Student: The target is a MerR family transcriptional regulator from Pseudomonadota: MENGNRLPQLAICILEEQTQVTLADLCHACAVHAERIIELVDIGLLEPRGREPARWRFSGASLQRARRALRLQRDIGVDLAGAALALELLDEIESLRARLRALGGE

The starting design is an antibody Fv: VH: EVQLVESGGGVVQPGGSLRLSCAASGFDFHKYAMSWIRQAPGKGLEWVSGIRRSGYKIYYRDSVKGRFTISRDNSRKTLYLQMNSLRAEDTAVYYCARPPRSLLRSSDRSYWGQGTTVTVSS VL: DIVMTQTPLSLPVTPGEPASISCRSNQDRLSLLQLLGREWYLQKPGQSPRLLIYKASNRDSGVPDRFSGSGAGTDFTLRISRVEAEDVGVYYCMQNISFRLTFGQGTKVDIK

Backbone model:
């Protein structure tokens, strides 16, 4: 019984895919009021599971995305529309970089 | 496919009330902002009201503020417009519309229903 | 309040000729996302409005390639490279700013 337990890495992958962070948790982690997070959801920057704010569940990736949006607004002074554009462009850059790595992986 | 079907239009006297409904299908209704747009006979298109996906932010044109109430039921995939204190100027075809969720995605466009007619006659 | 001004309000056309409709916002500046929130609609007689152009320049499915949209600052333009008889109707521009929608007054396009 020495063939090790491979469950920790699988559990980490499952946890990152699970949406367990509530609106209240996200507000606490980002040090903002609920109105701020609701606005990020309304414009499509964040995509929680659930039909209503009280039932929303966010992933850990959503926490990082919220922090990036808030940092862009604070540090660069863009409005919410500008932050949304910047994040969508950064997503596209990462997608293109991933495709280049796949094509040029040698 | 995206479908928006309005209902609840009719003929009503000035000062009366009507409630419009818009049944949505073919998309995740709770992920989208929704709008009501109207067109009076022989007139142009006029935005009436909008509601964001959470229901947290609601907007009205000034001429209907205080008389009309937009609401949504995400579990029933339905948008509503409660119209009170109706006036002759409110006579129009009322359209339910779904604006884009993201302006950067090329496939994310506006969708409209076929409209429901409201007639306010003295 | 945001006002969208369409010019012209009436546009008689000859089939086969180009046509152009302009829409101007009364705002001093628009962000890139606000410029991308611009649409064009055609309402043919007796019909509901039909989307032609969304996100400033993307043609909707089934819209002929003779229709094109462009924009500069507070102005944006719908062009029809060769007008056909089926193109008659009323054209509307629309601006989406944070899910508040504003329409132009409409341009009635008729055959001469």
């Amino acid at each position: 019984m020495e063939n090790g337990n491979r469950l920790p890495q699988l559990a980490i992958c499952i946890l990152e895919e699970q949406t367990q962070v509530t609106l209240a948790d996200l507000c606490h982690a980002c040090a903002v009021h609920a109105e701020r997070i609701i606005e990020l959801v309304d414009i499509g920057l964040l995509e929680p599971r659930g039909r209503e704010p009280a039932r929303w569940r966010f992933s850990g990736a959503s926490l990082q995305r919220a922090r990036r949006a808030l940092r862009l607004q604070r540090d660069i002074g863009v409005d919410l529309a500008g932050a949304a554009l910047a994040l969508e462009l950064l997503d596209e850059i990462e997608s293109l970089r991933a495709r280049l790595r796949a094509l040029g992986g040698e | 496919e995206v479908q928006l079907v309005e209902s609840g239009g009719g003929v009503v006297q000035p000062g009366g009330s009507l409630r419009l409904s818009c049944a949505a299908s073919g998309f995740d209704f709770h992920k989208y902002a929704m709008s009501w747009i109207r067109q009076a006979p022989g007139k142009g298109l006029e935005w009436v009201s909008g509601i964001r996906r959470s229901g947290y932010k609601i907007y009205y044109r000034d001429s209907v503020k205080g008389r009309f109430t937009i609401s949504r039921d995400n579990s029933r995939k339905t948008l509503y417009l409660q119209m009170n204190s109706l006036r002759a100027e409110d006579t129009a075809v009322y359209y339910c519309a779904r604006p884009p969720r993201s302006l950067l995605r090329s496939s994310d466009r506006s969708y409209w229903g076929q409209g429901t007619t409201v007639t306010v006659s003295s | 309040d945001i006002v969208m001004t369409q010019t012209p309000l009436s546009l008689p056309v000859t089939p086969g000729e180009p046509a152009s409709i302009s829409c101007r916002s009364n705002q001093d500046r628009l962000s890139l996302l606000q410029l991308l929130g611009r649409e064009w609609y055609l309402q043919k007689p007796g019909q509901s409005p039909r989307l032609l152009i969304y996100k400033a320049s993307n043609r909707d499915s089934g819209v002929p390639d003779r229709f094109s949209g462009s924009g500069a600052g507070t102005d944006f333009t719908l062009r029809i490279s060769r007008v056909e008889a089926e193109d008659v109707g009323v054209y509307y521009c629309m601006q989406n700013i944070s899910f508040r929608l504003t329409f132009g007054q409409g341009t009635k396009v008729d055959i001469k």

How does it sit?

Tutor: All structures and binding changes here are computed, not measured in the lab. H: and L: mark the heavy and light chains, each numbered sequentially; target residues have no prefix.

In CDR-H2, H:Arg52, H:Arg53 and H:Ser54 surround helical Asp42, and H:Tyr56 meets Glu35 and Ile38. H:Lys31 and H:Arg53 reach Glu47 in a loop, while H:His30 and H:Asn74 touch Arg51. H:Leu104 and L:Leu32 rest on Leu85, and L:Leu33 on Ala81.

Student: How does H:Arg53Asn compare with the starting baseline in affinity?

Tutor: It is predicted to fall short. Asparagine hydrogen-bonds to the Asp42 backbone but gives up arginine's salt bridge with Glu47 and its packing on Val41. H:Lys31 also leaves Glu47. A short, neutral side chain seems poorly suited to reaching that acid.

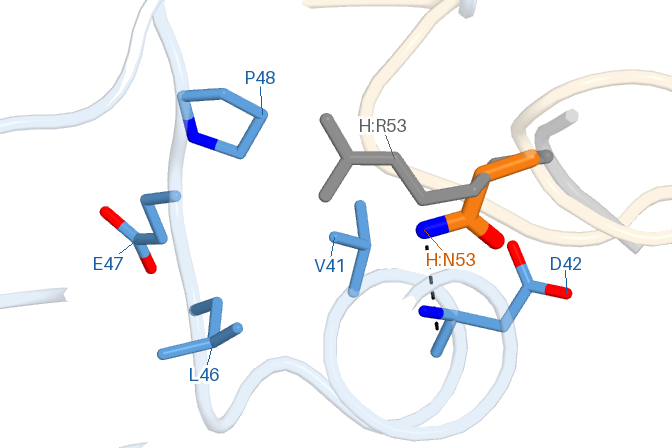
H:Arg53Asn near Val41, Asp42 and Glu47, with the old side chain gray, the new one orange and target residues blue. Each close-up shows one of several predicted models, with close polar atoms joined by dashes; the description keeps to bonds found in a majority of the models.

Student: Would you expect H:Lys31His/H:Tyr56Arg to help engagement?

Tutor: No, it should hinder it. The replacements remove the lysine touching Glu47 and the tyrosine that hydrogen-bonds to Glu35 and covers Ile38. This design cannot be placed reliably, so its new contacts are unknown and neither replacement can be singled out.

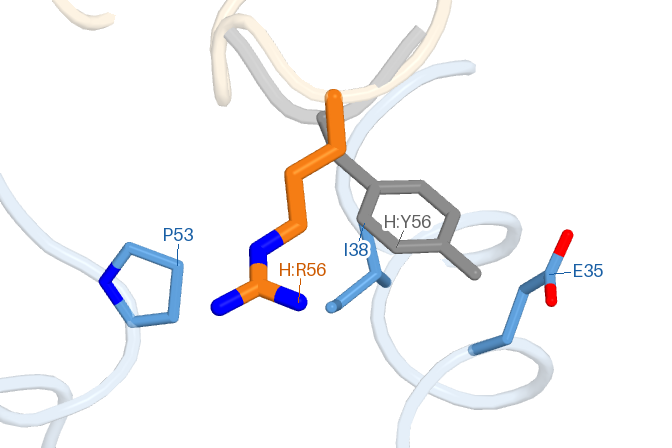
H:Tyr56Arg beside Glu35, Ile38 and Pro53.

Student: Good or bad for binding: H:His30Ser/H:Tyr56Thr?

Tutor: Bad, by prediction. Small side chains replace the rings lying against Arg51 and Ile38, and may not reach as far. The binding arrangement is again uncertain, so that is only a guess.

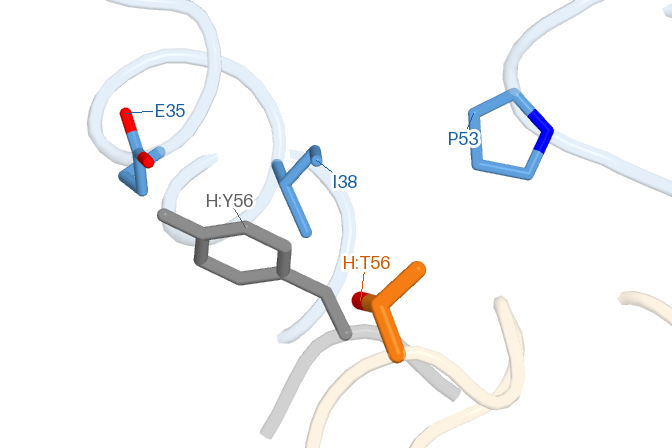
H:Tyr56Thr with Glu35, Ile38 and Pro53.

Student: Does L:Leu33Pro hurt or help?

Tutor: Neither, as modelled. This CDR-L1 leucine packs against Ala81, whereas proline only grazes it, suggesting that the contact contributes little.

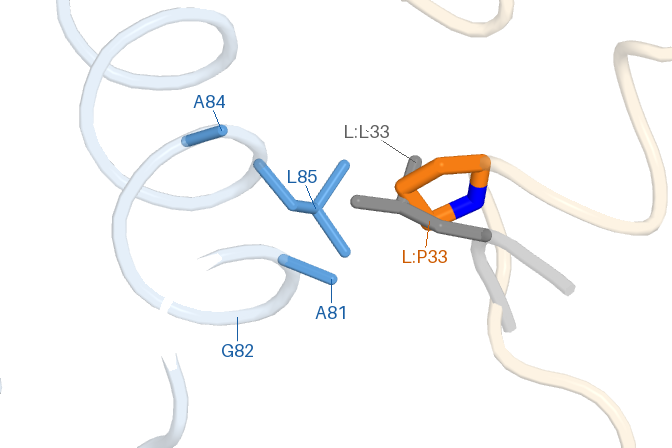
L:Leu33Pro near Ala81, Ala84 and Leu85.

Student: Is H:Arg53Lys/L:Leu33Ile/L:Phe99Thr an improvement?

Tutor: No, it is predicted to be a large step backward, with no dependable placement. Lysine keeps the charge but lacks arginine's broad hydrogen-bonding tip, which might matter at Glu47. However, the leucine on Ala81 and the phenylalanine brushing Asp42 and Ile43 also change, so the cause is unresolved.

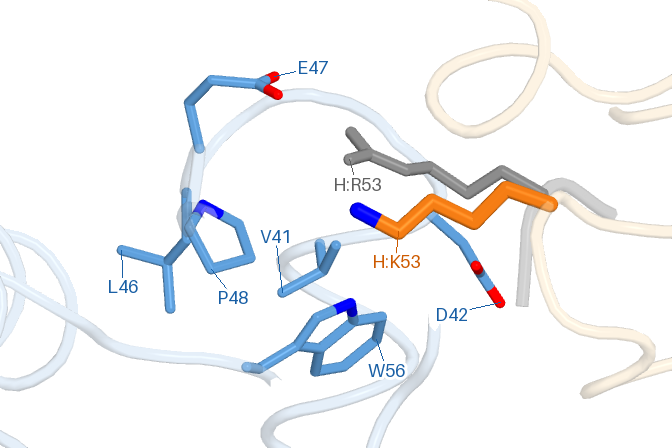
H:Arg53Lys laid onto the earlier design's pose, near Val41, Asp42 and Glu47.

Student: Does H:Arg52Leu outperform the baseline?

Tutor: Yes, it is computed to bind better and becomes the baseline. Arginine packs against Asp42 without forming a salt bridge, and leucine keeps that packing, so the charge appears dispensable. Elsewhere, H:Tyr56 trades packing on Glu35 for Pro53, and H:Lys31 loosens from Glu47.

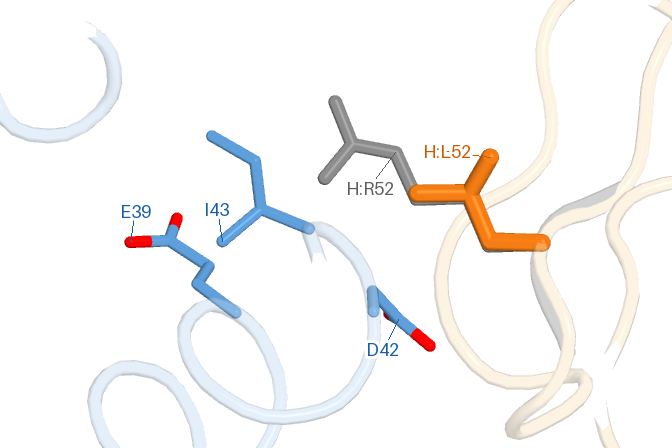
H:Arg52Leu beside Glu39, Asp42 and Ile43.

Student: How does H:Lys31Arg/H:Leu52Met compare?

Tutor: It surpasses the baseline in predicted affinity, and both replacements carry forward. Where lysine only skims Glu47, arginine forms a salt bridge. Methionine lies against Asp42 as leucine does. The bridge is a plausible explanation, though the replacements arrive together.

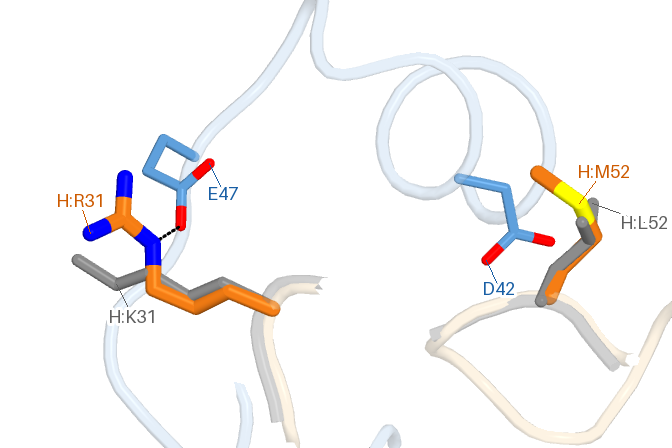
H:Lys31Arg/H:Leu52Met with Asp42 and Glu47.

Student: Would you expect L:Phe99Glu to help?

Tutor: No, predicted engagement is about the same, so the baseline stays. This CDR-L3 phenylalanine now rests on Ile43, while glutamate makes no lasting contact. The ring's contribution seems small.

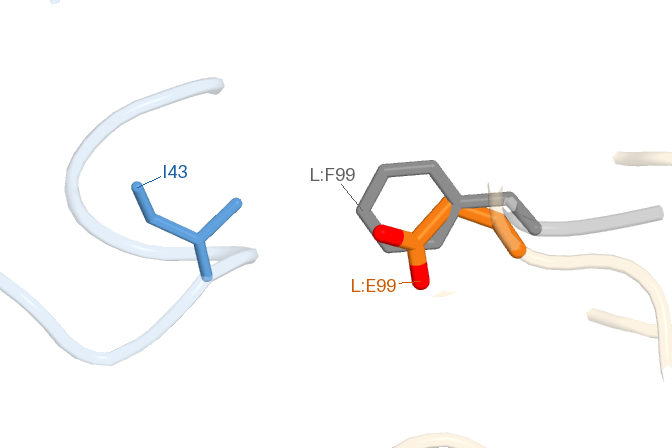
L:Phe99Glu near Ile43.

Student: Good or bad: H:Ser54Thr/H:Ser102Gly/H:Arg105Tyr?

Tutor: Very bad, in the predictions. H:Thr54 keeps a hydrogen bond to Asp42 but loses the one serine makes through its backbone, perhaps because the added methyl shifts the loop. H:Tyr105 lies against Glu88 and Glu92, without arginine's backbone hydrogen bond to Glu88. H:Asn74 also loses its bond to Arg51. Position H:102 has no stable contact either way. Any of the replacements could contribute.

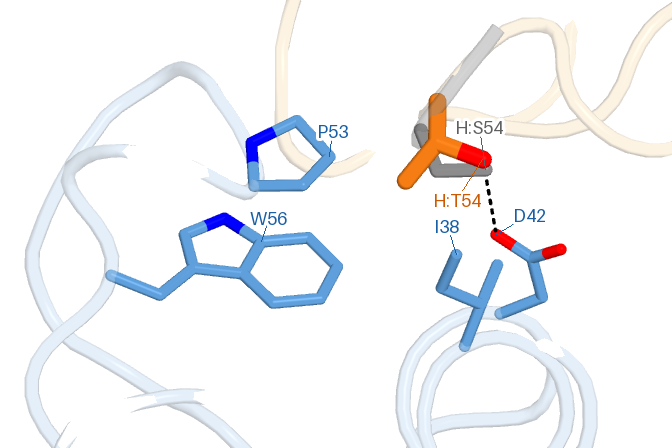
H:Ser54Thr among Ile38, Asp42, Pro53 and Trp56.

Student: Does H:His30Arg hurt or help?

Tutor: It hurts predicted binding. Histidine packs against Arg51, but arginine only brushes it and Gly50, and a new contact between H:Ser75 and Arg51 does not compensate. A compact, mostly neutral ring probably suits this positive neighbor better.

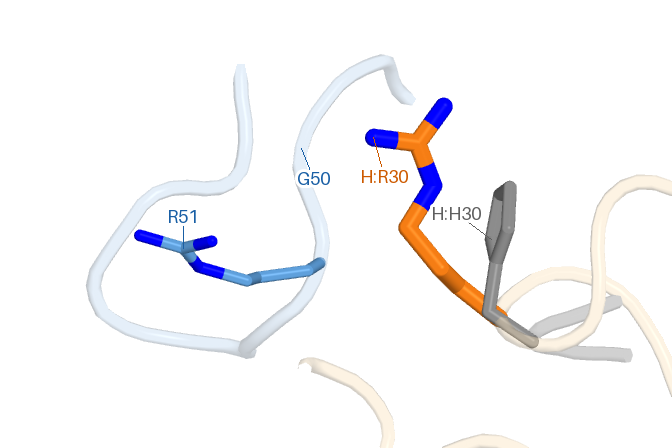
H:His30Arg beside Gly50 and Arg51.

Student: Is H:Met52Tyr an improvement?

Tutor: No, a modelled step backward. Both residues lie against Asp42, so the contacts do not explain it. A rigid aromatic ring may fit less comfortably than an aliphatic chain.

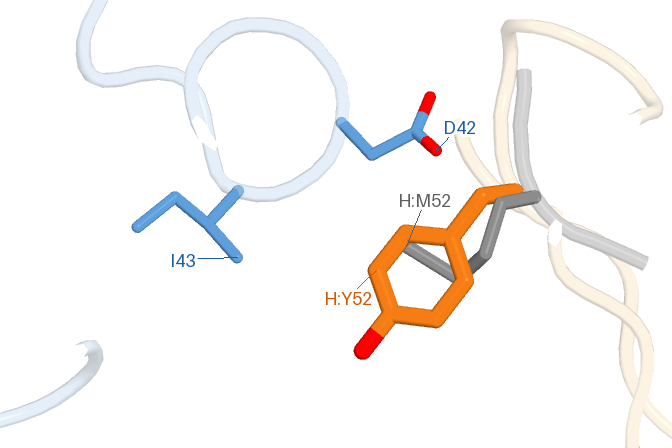
H:Met52Tyr near Asp42 and Ile43.

Student: Does H:Ser54Ala/H:Arg105Gln/L:Leu33His outperform the baseline?

Tutor: No, it is expected to underperform. H:Ala54 touches Pro53 and Trp56 but, lacking serine's hydroxyl, no longer hydrogen-bonds to Asp42. H:Gln105 loses the bond to Glu88, and H:Lys77 approaches the like-charged Arg51. L:His33 sits more closely on Ala81 than leucine does. The lost hydrogen bonds are plausible causes, though none is isolated.

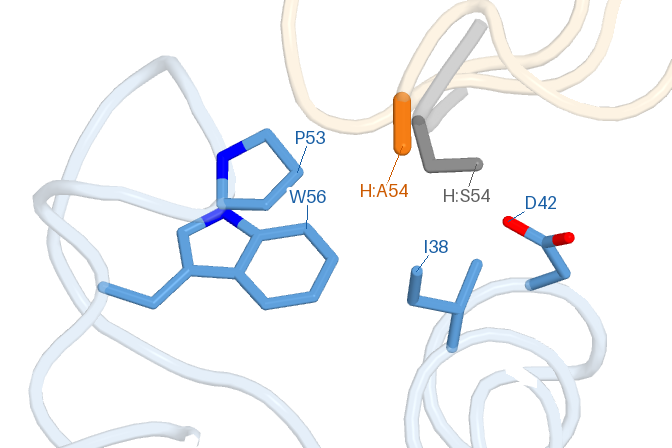
H:Ser54Ala with Asp42, Pro53 and Trp56.

Student: How does H:Arg31Asn compare?

Tutor: Its computed affinity falls short. Asparagine loses the salt bridge with Glu47, and H:Arg53 also releases Glu47 and Asp42. A long, positive side chain here may help hold the neighboring loop against the target.

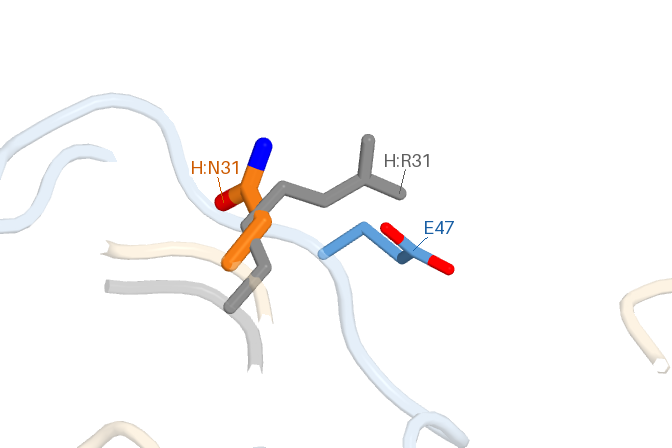
H:Arg31Asn near Glu47.

Student: Would you expect H:Arg101Lys/H:Leu103Arg/H:Leu104Ile to help?

Tutor: No, modelled engagement is essentially unaffected, and the baseline stays. In CDR-H3, H:Leu103 packs on Gly44 and Glu88. Arginine there hydrogen-bonds to the Gly44 backbone and forms a salt bridge with Glu88, but comes near the positive Arg65. H:Ile104 exchanges Leu85 for Leu89 and Glu92, and H:Lys101 drops a faint contact with Glu47. Gains and losses may cancel.

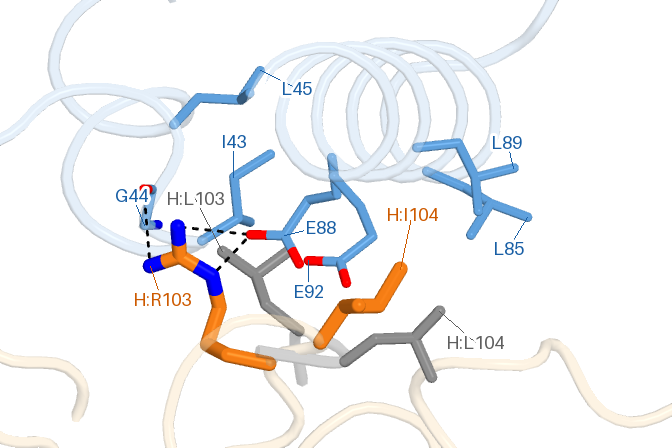
H:Leu103Arg/H:Leu104Ile among Gly44, Leu85, Glu88, Leu89 and Glu92.

Student: Good or bad: H:Lys57Tyr/H:Pro99Gly/H:Ser110Thr?

Tutor: Good for predicted binding, and all carry forward. H:Lys57 forms salt bridges with Glu35 and Glu39. Tyrosine instead hydrogen-bonds to the Glu35 backbone and lies across Ile38 and Glu39, so covering this helix may be worth more than pairing its charges.

Neither H:99 nor H:110 holds a target contact before or after, but glycine could let CDR-H3 resettle. H:Leu103 gains a backbone-to-backbone hydrogen bond with Ile43 and packing on Ala81, while it and H:Leu104 loosen from Glu88. H:Tyr56 regains its bond to Glu35. No replacement earns the credit alone.

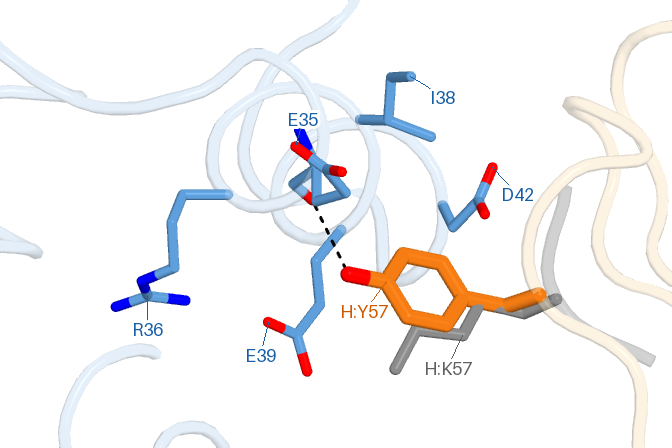
H:Lys57Tyr beside Glu35, Ile38 and Glu39.

Student: Which design is best overall?

Tutor: That last one, which differs from the start by H:Lys31Arg/H:Arg52Met/H:Lys57Tyr/H:Pro99Gly/H:Ser110Thr. It is predicted to bind far better, with moderate confidence in its interface.

Its sequence is: VH: EVQLVESGGGVVQPGGSLRLSCAASGFDFHRYAMSWIRQAPGKGLEWVSGIMRSGYYIYYRDSVKGRFTISRDNSRKTLYLQMNSLRAEDTAVYYCARGPRSLLRSSDRTYWGQGTTVTVSS VL: DIVMTQTPLSLPVTPGEPASISCRSNQDRLSLLQLLGREWYLQKPGQSPRLLIYKASNRDSGVPDRFSGSGAGTDFTLRISRVEAEDVGVYYCMQNISFRLTFGQGTKVDIK

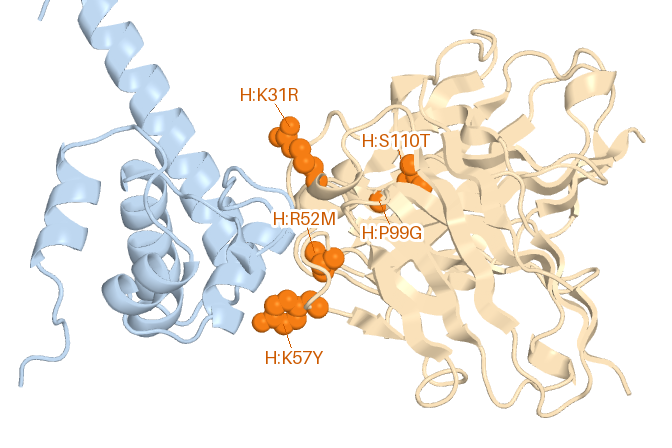
The final complex, with the target pale blue, the binder pale orange and side chains that differ from the start as orange spheres.

Student: What does this target want from a binder?

Tutor: The predictions favor arginines at H:31 and H:53 reaching Glu47, methionine or leucine at H:52 against Asp42, and histidine at H:30 against Arg51. With less certainty, since these positions change only in combinations, they favor a small hydrogen-bonding serine at H:54 for Asp42, and tyrosines at H:56 and H:57 over Glu35, Ile38 and Glu39. The leucines at H:103 and H:104 cover Ala81, Ala84 and Leu85, though that loop tolerates some change, as do L:33 and L:99.

The predictions argue against shortening the side chains that reach Glu47, putting arginine at H:30 or tyrosine at H:52, and disturbing the hydrogen bonds to Asp42. Although this surface is acidic, they do not reward positive charge everywhere: at H:52, neutral aliphatic packing fares better.